# Nanobody replacements at the surface of a cupin protein

The target is a cupin type-2 domain-containing protein from Sulfolobaceae.

Target sequence: MDYYLSNISKVEKQKVPIKGSKGAYIQWLVTKNEGAHYAVRRFTLEPNGVIPMHTHKYQETVVIVKGKCKVCVADKTYELKDGDYIFIDGGVKHAFVNYDKELEFFCIIDYPDDMSIQTIDEKCD

Starting nanobody, numbered sequentially along the chain: QVQLQESGGGLVQPGGSLRLSCAASGSTSDILLMGWYRQPPGKQREWVATIYWMVPEFYADSVKGRFAISRDNAKNTVYLQMNDLKPEDTAVYYCNAQTTDEESWGQGTQVTVSS

A model of the two together, with the target as the first chain:
Amino acid sequence: MDYYLSNISKVEKQKVPIKGSKGAYIQWLVTKNEGAHYAVRRFTLEPNGVIPMHTHKYQETVVIVKGKCKVCVADKTYELKDGDYIFIDGGVKHAFVNYDKELEFFCIIDYPDDMSIQTIDEKCD
Amino acid sequence: QVQLQESGGGLVQPGGSLRLSCAASGSTSDILLMGWYRQPPGKQREWVATIYWMVPEFYADSVKGRFAISRDNAKNTVYLQMNDLKPEDTAVYYCNAQTTDEESWGQGTQVTVSS
Repeated sequence: MDYYLSNISKVEKQKVPIKGSKGAYIQWLVTKNEGAHYAVRRFTLEPNGVIPMHTHKYQETVVIVKGKCKVCVADKTYELKDGDYIFIDGGVKHAFVNYDKELEFFCIIDYPDDMSIQTIDEKCD
Repeated sequence: QVQLQESGGGLVQPGGSLRLSCAASGSTSDILLMGWYRQPPGKQREWVATIYWMVPEFYADSVKGRFAISRDNAKNTVYLQMNDLKPEDTAVYYCNAQTTDEESWGQGTQVTVSS
């Protein structure tokens, strides 16, 4: 396919499939199904929404487009707001926590040989 | 809670095909993704394929083009179609399911590829 044009409103939200997730939703916008060698995903976290500490081999870049996000990454904690972005290398543990109004971010990932996700029993404080 | 039961394993010659099934029961409306893992003799469990509820599906490089994961939502069942099987595909194959509350595993089904 030479190109793919659509709108986010046409993509059904799914719950984030990470154990302990709360008020967190994902939309898969562009994937290998459109011919890409990466995926573009949209995340929406409700107030008090959480994506708990986890890791995976795929890399990701997160761009905050609405709201504020507490990000735990490696052994550090950061507060990100709209316009902020972070690259998280494969294997680095991370979590996203929303203590405020509705949070929206985009996430771009690559496709390594292992796409599985491992949960980590560690809180993002 | 979600219970998983695999079936379809067996003995097959190199180049042959098998289809594994994983039937889910219990709180199946809460399942957000399912996948297949395998444990070769004397090795650690390794990821094979994942299928998300609506989209997408992903494969390990070692099985791309030979294996296909699919699902039948009416039966709450996920399949792994394995074609062009090789001796290195010999393993116990485990089904996995994820919800927001739990990760569930089946008991495994043996696949043996041997002449």

All structures and outcomes here are computed predictions, not laboratory measurements.

## The CDR2 and CDR3 contacts

In the binder's CDR2, Phe58 rests against the target's Trp28, Lys32, Tyr111 and Met115. True or false: Phe58 to Arg raises predicted affinity? False; it falls sharply, and the model finds no reliable way to dock this candidate. A positive charge probably suits neither the largely nonpolar patch nor the nearby lysine.

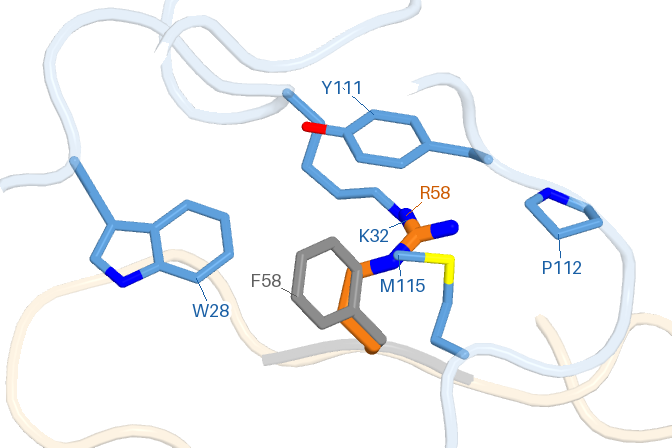
Phe58 to Arg, overlaid on the earlier pose near target Trp28, Lys32, Tyr111 and Met115, with the old side chain gray, the new one orange and target residues blue. These views use one predicted model apiece and draw its polar contacts as dashes; the text follows the consensus of the predictions, so the two can differ.

In CDR3, Gln98 grazes the target's Pro17 and Lys19, while Thr100 touches its Lys15 and forms a backbone-to-backbone hydrogen bond with its Gly20. Is predicted binding tighter or looser after Gln98 to Lys and Thr100 to Val? Much looser, with no dependable pose. Adding a lysine near target Lys19 may be unfavorable, though the two replacements cannot be separated.

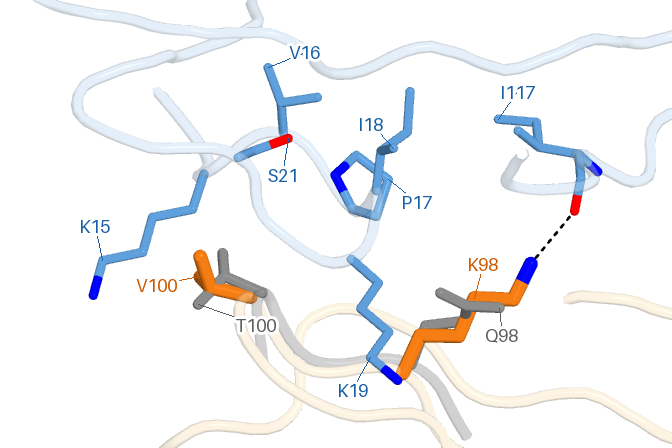
Gln98 to Lys and Thr100 to Val beside target Lys15, Pro17 and Lys19.

The binder's Asp101 and Glu102 only brush target Lys19. With Asp101 to Lys and Glu102 to Gln, is the candidate predicted to bind more tightly than the current lead? No, far less tightly, and its placement is uncertain. Losing two negative charges and adding a positive one could turn attraction to that lysine into repulsion.

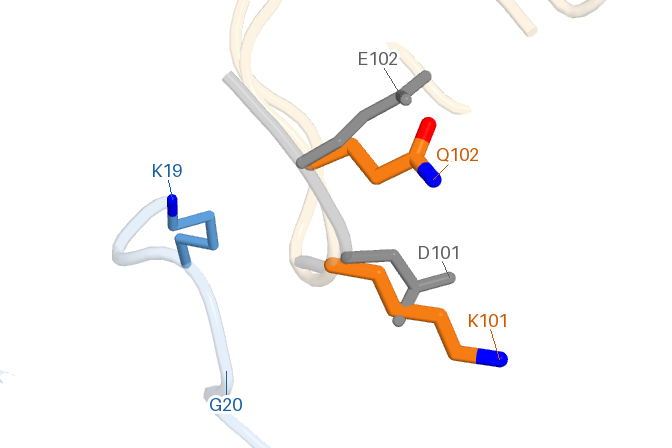
Asp101 to Lys and Glu102 to Gln near target Lys19 and Gly20.

Up, down or flat: where does computed binding go after Phe58 to Met, at the binder's contact with target Trp28, Lys32, Tyr111 and Met115? Far down, with no convincing complex. Methionine is nonpolar too, which suggests that the flat, rigid ring matters as well as its greasiness.

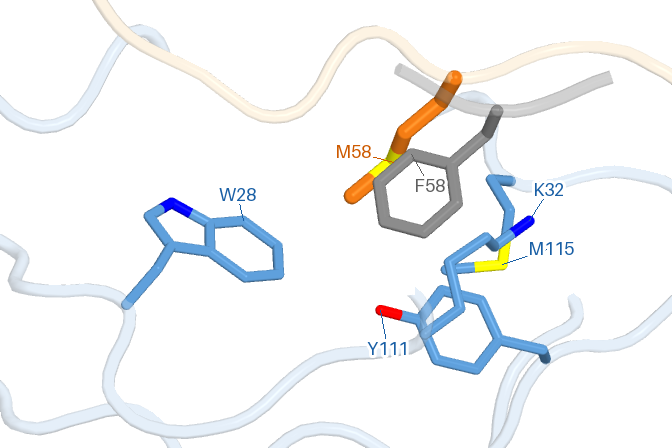
Phe58 to Met among target Trp28, Lys32, Tyr111 and Met115.

Another candidate pairs Phe58 to Ile, at that same patch, with Thr99 to Phe, where the threonine skims target Ile18 and Lys19. Is it expected to bind more or less avidly? Far less avidly, it seems, and no pose can be trusted. Losing the ring at 58 fits the earlier results, but the bulk added at 99 may also contribute.

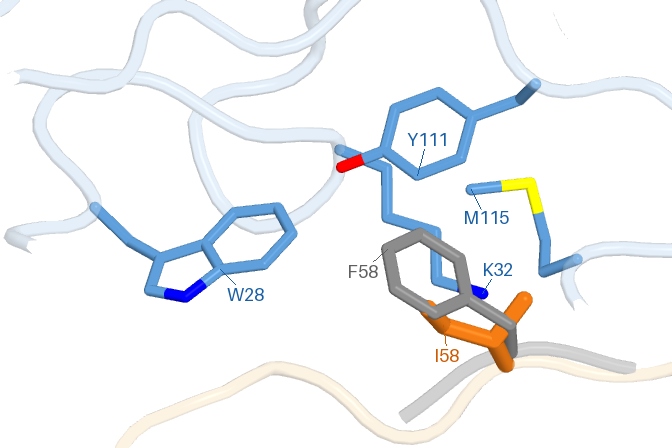
Phe58 to Ile among target Trp28, Lys32, Tyr111 and Met115.

The binder's Tyr52 lies against target Pro17 and Trp28, and its Met54 against target Gln14. Where do Tyr52 to Arg and Met54 to Arg leave predicted binding relative to the current lead? Far behind, with docking unresolved. Arginine may be a poor substitute for a ring between two nonpolar partners, though either replacement could be responsible.

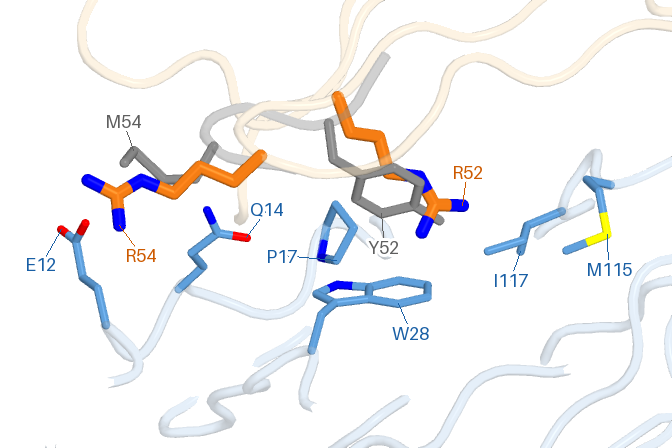
Tyr52 to Arg and Met54 to Arg near target Gln14, Pro17 and Trp28.

Binder Thr99 has only marginal contact with target Ile18 and Lys19. True or false: Thr99 to Gln alone boosts predicted affinity? False; it drops steeply, leaving no credible pose. The contacts do not explain this, but threonine may help shape CDR3.

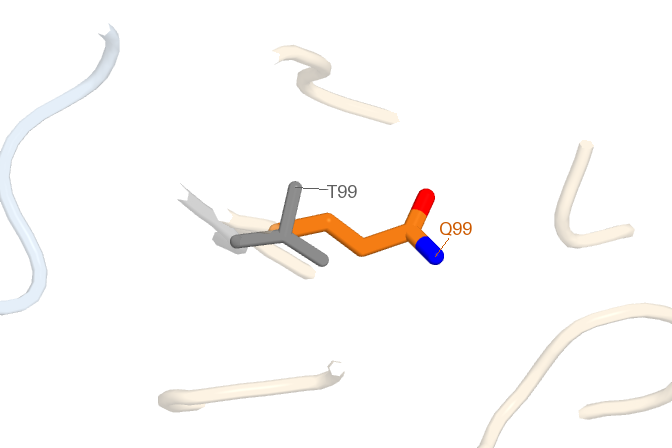
Thr99 to Gln, with no target residue close enough to draw.

Binder Asp101 sits at the fringe of target Lys19. Is modelled binding tighter or looser after Asp101 to His? Much looser, and the complex is poorly defined. Both replacements tried here remove a negative charge, so longer-range attraction to the lysine may matter, as may the loop's shape.

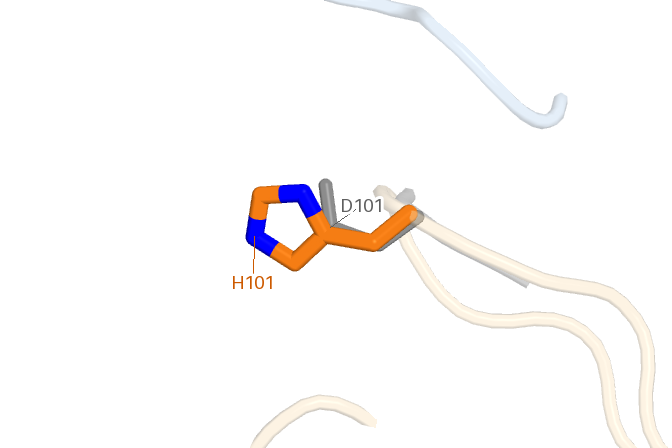
Asp101 to His, with no target residue within drawing range.

## The CDR1 and CDR2 face around target Pro17 and Trp28

Binder Pro56 leans on target Trp28 and Thr31, close to where Tyr52 meets target Pro17 and Trp28. Do Tyr52 to Arg and Pro56 to Ala give tighter predicted binding than the current lead? No, far weaker, without a settled pose. Two rings that touch the tryptophan are lost at once, and alanine may also loosen the loop.

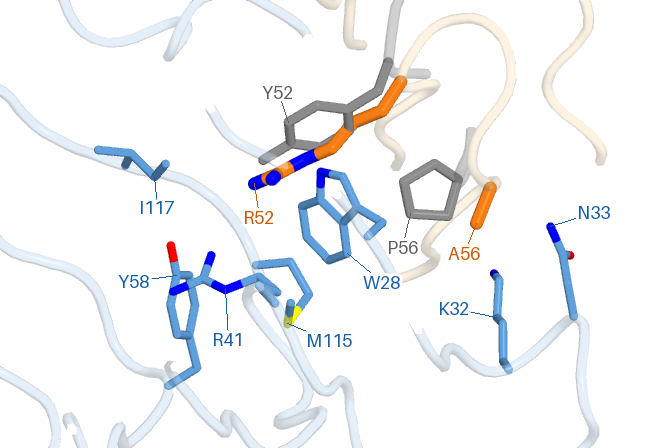
Tyr52 to Arg and Pro56 to Ala near target Trp28, Lys32, Met115 and Ile117.

In CDR1, Leu33 shares target Pro17 with the binder's Tyr52, which also reaches target Trp28. Does computed binding go up, down or stay flat after Leu33 to Phe and Tyr52 to Phe? Far down, with no reliable docking. The larger residue at 33 might crowd the proline, or the tyrosine's hydroxyl might be missed.

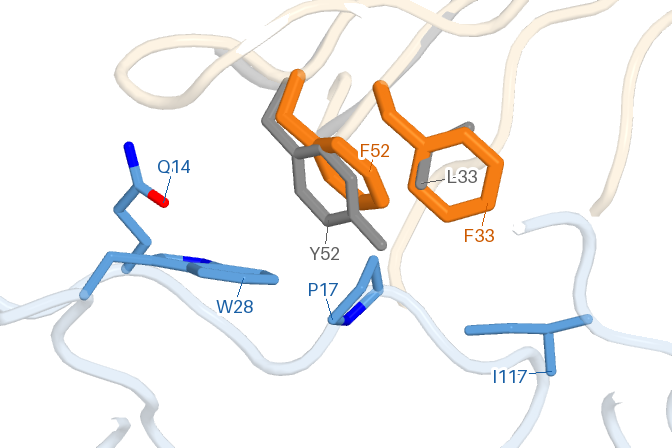
Leu33 to Phe and Tyr52 to Phe around target Pro17 and Trp28.

Binder Met54 touches target Gln14, and Val55 lightly meets target Gln14, Trp28 and Asn33. After Met54 to Ala and Val55 to Gly, is the binder expected to bind more or less avidly? Much more avidly, it seems, and this candidate becomes the current lead. Ala54 keeps the Gln14 contact, while Gly55 just grazes Trp28. Neither adds a partner, so the pair may instead relieve crowding or let the loop turn more easily.

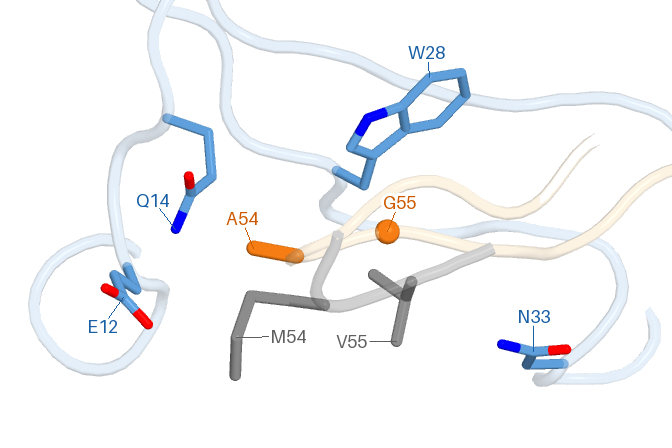
Met54 to Ala and Val55 to Gly near target Glu12, Gln14, Trp28 and Asn33.

Binder Tyr52 still covers target Pro17 and Trp28, and Phe58 still meets target Trp28, Lys32, Tyr111 and Met115. Where does a candidate with Tyr52 to Leu and Phe58 to Tyr stand in predicted binding? Far behind the current lead, with no trustworthy pose. Leucine offers less surface, and the hydroxyl added at 58 may not fit; either could account for it.

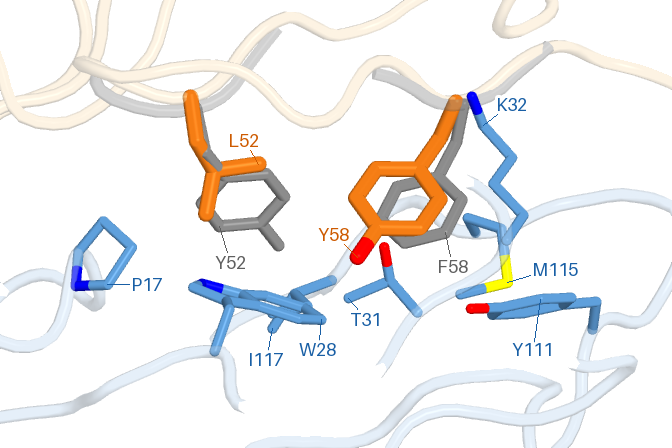
Tyr52 to Leu and Phe58 to Tyr, overlaid on the earlier pose near target Pro17, Trp28, Tyr111 and Met115.

True or false: Tyr52 to Trp, at the binder's contact with target Pro17 and Trp28, increases predicted affinity? True; it rises, and this becomes the current lead. Trp52 keeps both partners and adds target Ile26 and Ile117, while binder Ala54 gains contact with target Glu12. The broader ring probably fills this nonpolar surface more completely.

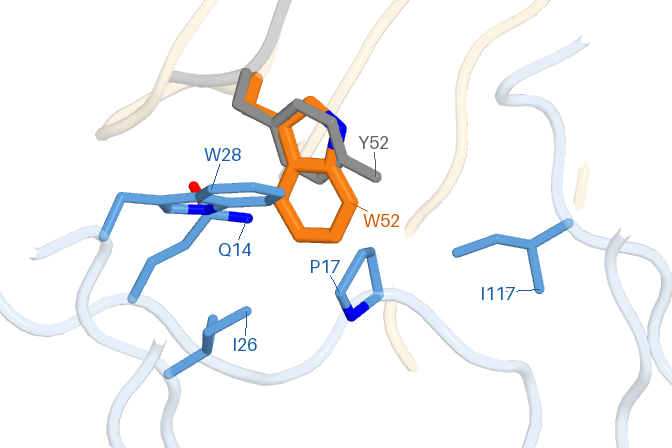
Tyr52 to Trp among target Pro17, Ile26, Trp28 and Ile117.

## The target's 14–21 loop and its surroundings

Binder Thr100 touches target Lys15 and bonds to the backbone of target Gly20, while Phe58 holds its usual patch around target Trp28. Is predicted binding tighter or looser after Phe58 to Leu and Thr100 to His? Much looser. Leu58 keeps target Tyr111 and Met115 but loses Trp28 and Lys32. His100 gives up Lys15, retains the Gly20 bond and adds a backbone bond to target Ser21. Binder Tyr37 and Trp52 pick up target Ser116 and Gln14, respectively. These gains apparently cannot offset the losses, of which the ring at 58 is the likelier cause.

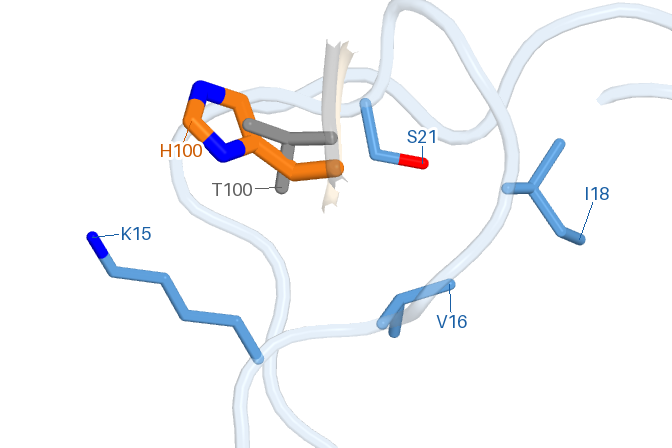
Thr100 to His near target Lys15, Val16, Ile18 and Ser21.

Binder Leu32 lies against target Gln14, Lys15 and Pro17, and both it and Trp53 have backbone hydrogen bonds with Gln14. With Leu32 to Gly and Trp53 to Arg, is the candidate predicted to bind more tightly than the current lead? Yes, and both replacements are carried forward. Gly32 only brushes Pro17, and Arg53 keeps the Gln14 bond. Binder Asp30 gains a salt bridge with target Lys15, Gly55 gains a backbone bond to Gln14, and Tyr37 meets target Ser116. Ala54 loses target Glu12, and Thr100 loses Lys15. Shedding bulk may let the loops settle into these polar contacts, though neither replacement is tested alone.

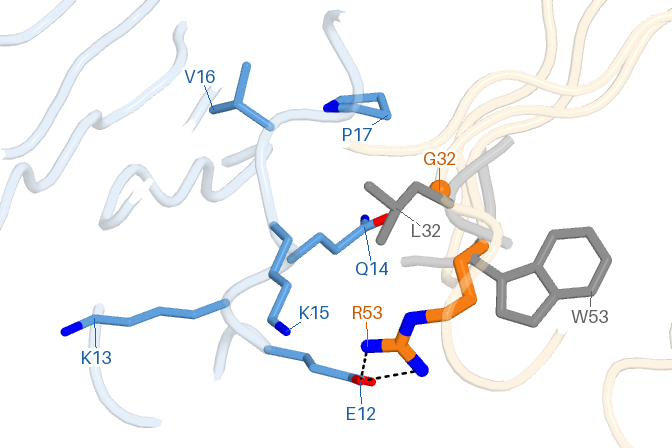
Leu32 to Gly and Trp53 to Arg beside target Gln14, Lys15 and Pro17.

Binder Arg53 engages target Gln14 through a backbone hydrogen bond. Up, down or flat: what does computed binding do after Arg53 to Lys? It is roughly flat, so the current lead keeps arginine. Lys53 makes the same bond and carries the same charge, which probably makes the two interchangeable.

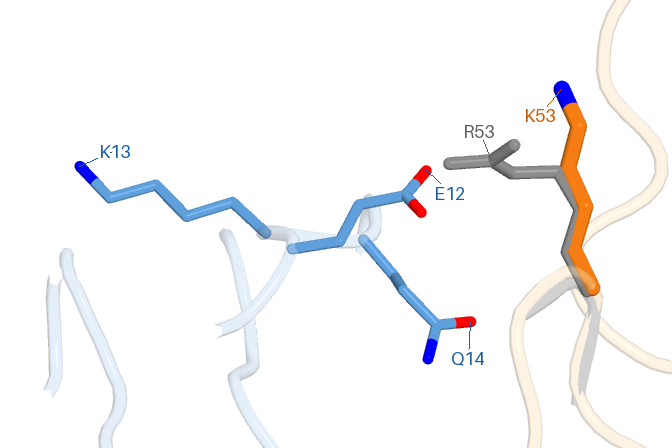
Arg53 to Lys near target Glu12, Lys13 and Gln14.

Binder Gly55 donates or accepts a backbone hydrogen bond with target Gln14, and Gln98 skims target Pro17 and Ile117. After Gly55 to Pro and Gln98 to His, is binding expected to be more or less avid? Less avid, it seems, so neither is kept. His98 rests on Pro17, but Pro55 loses the bond and only grazes target Gln14, Trp28 and Asn33. Binder Ala54 also loses its bond and contact with Gln14, and Thr100 loses target Ser21. Proline, which is rigid and lacks a backbone NH, plausibly disrupts the turn, although His98 may contribute.

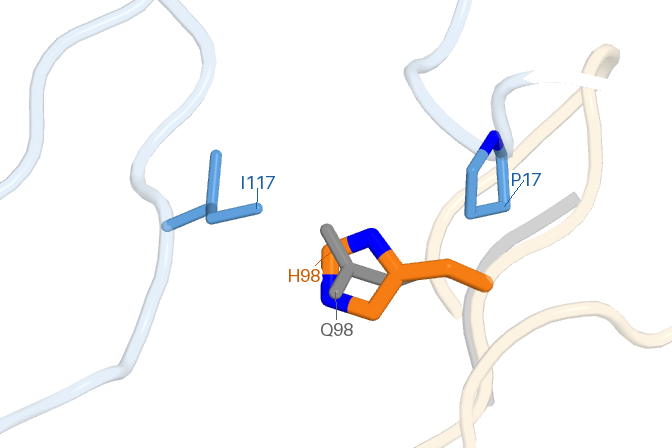
Gln98 to His beside target Pro17 and Ile117.

## What the target asks of a binder

The best design carries Leu32 to Gly, Tyr52 to Trp, Trp53 to Arg, Met54 to Ala and Val55 to Gly. It has a confidently modelled interface and is predicted to bind far better than the start.

Final sequence: QVQLQESGGGLVQPGGSLRLSCAASGSTSDIGLMGWYRQPPGKQREWVATIWRAGPEFYADSVKGRFAISRDNAKNTVYLQMNDLKPEDTAVYYCNAQTTDEESWGQGTQVTVSS

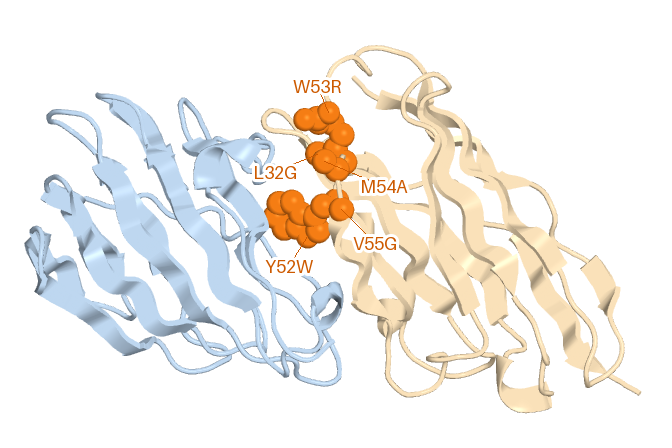
The final complex, with the target pale blue, the binder pale orange and side chains that differ from the start as orange spheres.

The predictions favor two aromatic anchors on the binder: Trp52 over target Pro17, Ile26 and Trp28, and Phe58 against target Trp28, Lys32, Tyr111 and Met115. Between them they favor a compact turn, with Ala54 and Gly55 joining position 53 in backbone bonds to target Gln14. Arginine and lysine serve about equally at 53. Glycine at 32, introduced alongside Arg53, accompanies a salt bridge from binder Asp30 to target Lys15.

Binder Leu33, Pro56 and Thr100 keep their places against target Pro17, Trp28 and Gly20, respectively. Framework residues Tyr37 and Trp47 cover the target's 113–116 loop, although they are never varied.

The predictions argue against replacing Phe58 and, less directly because those replacements come in pairs, against nonaromatic residues at 52, proline at 55 and added positive charge near target Lys19. They also favor keeping binder Thr99 and Asp101, where a single replacement is costly despite very little direct contact.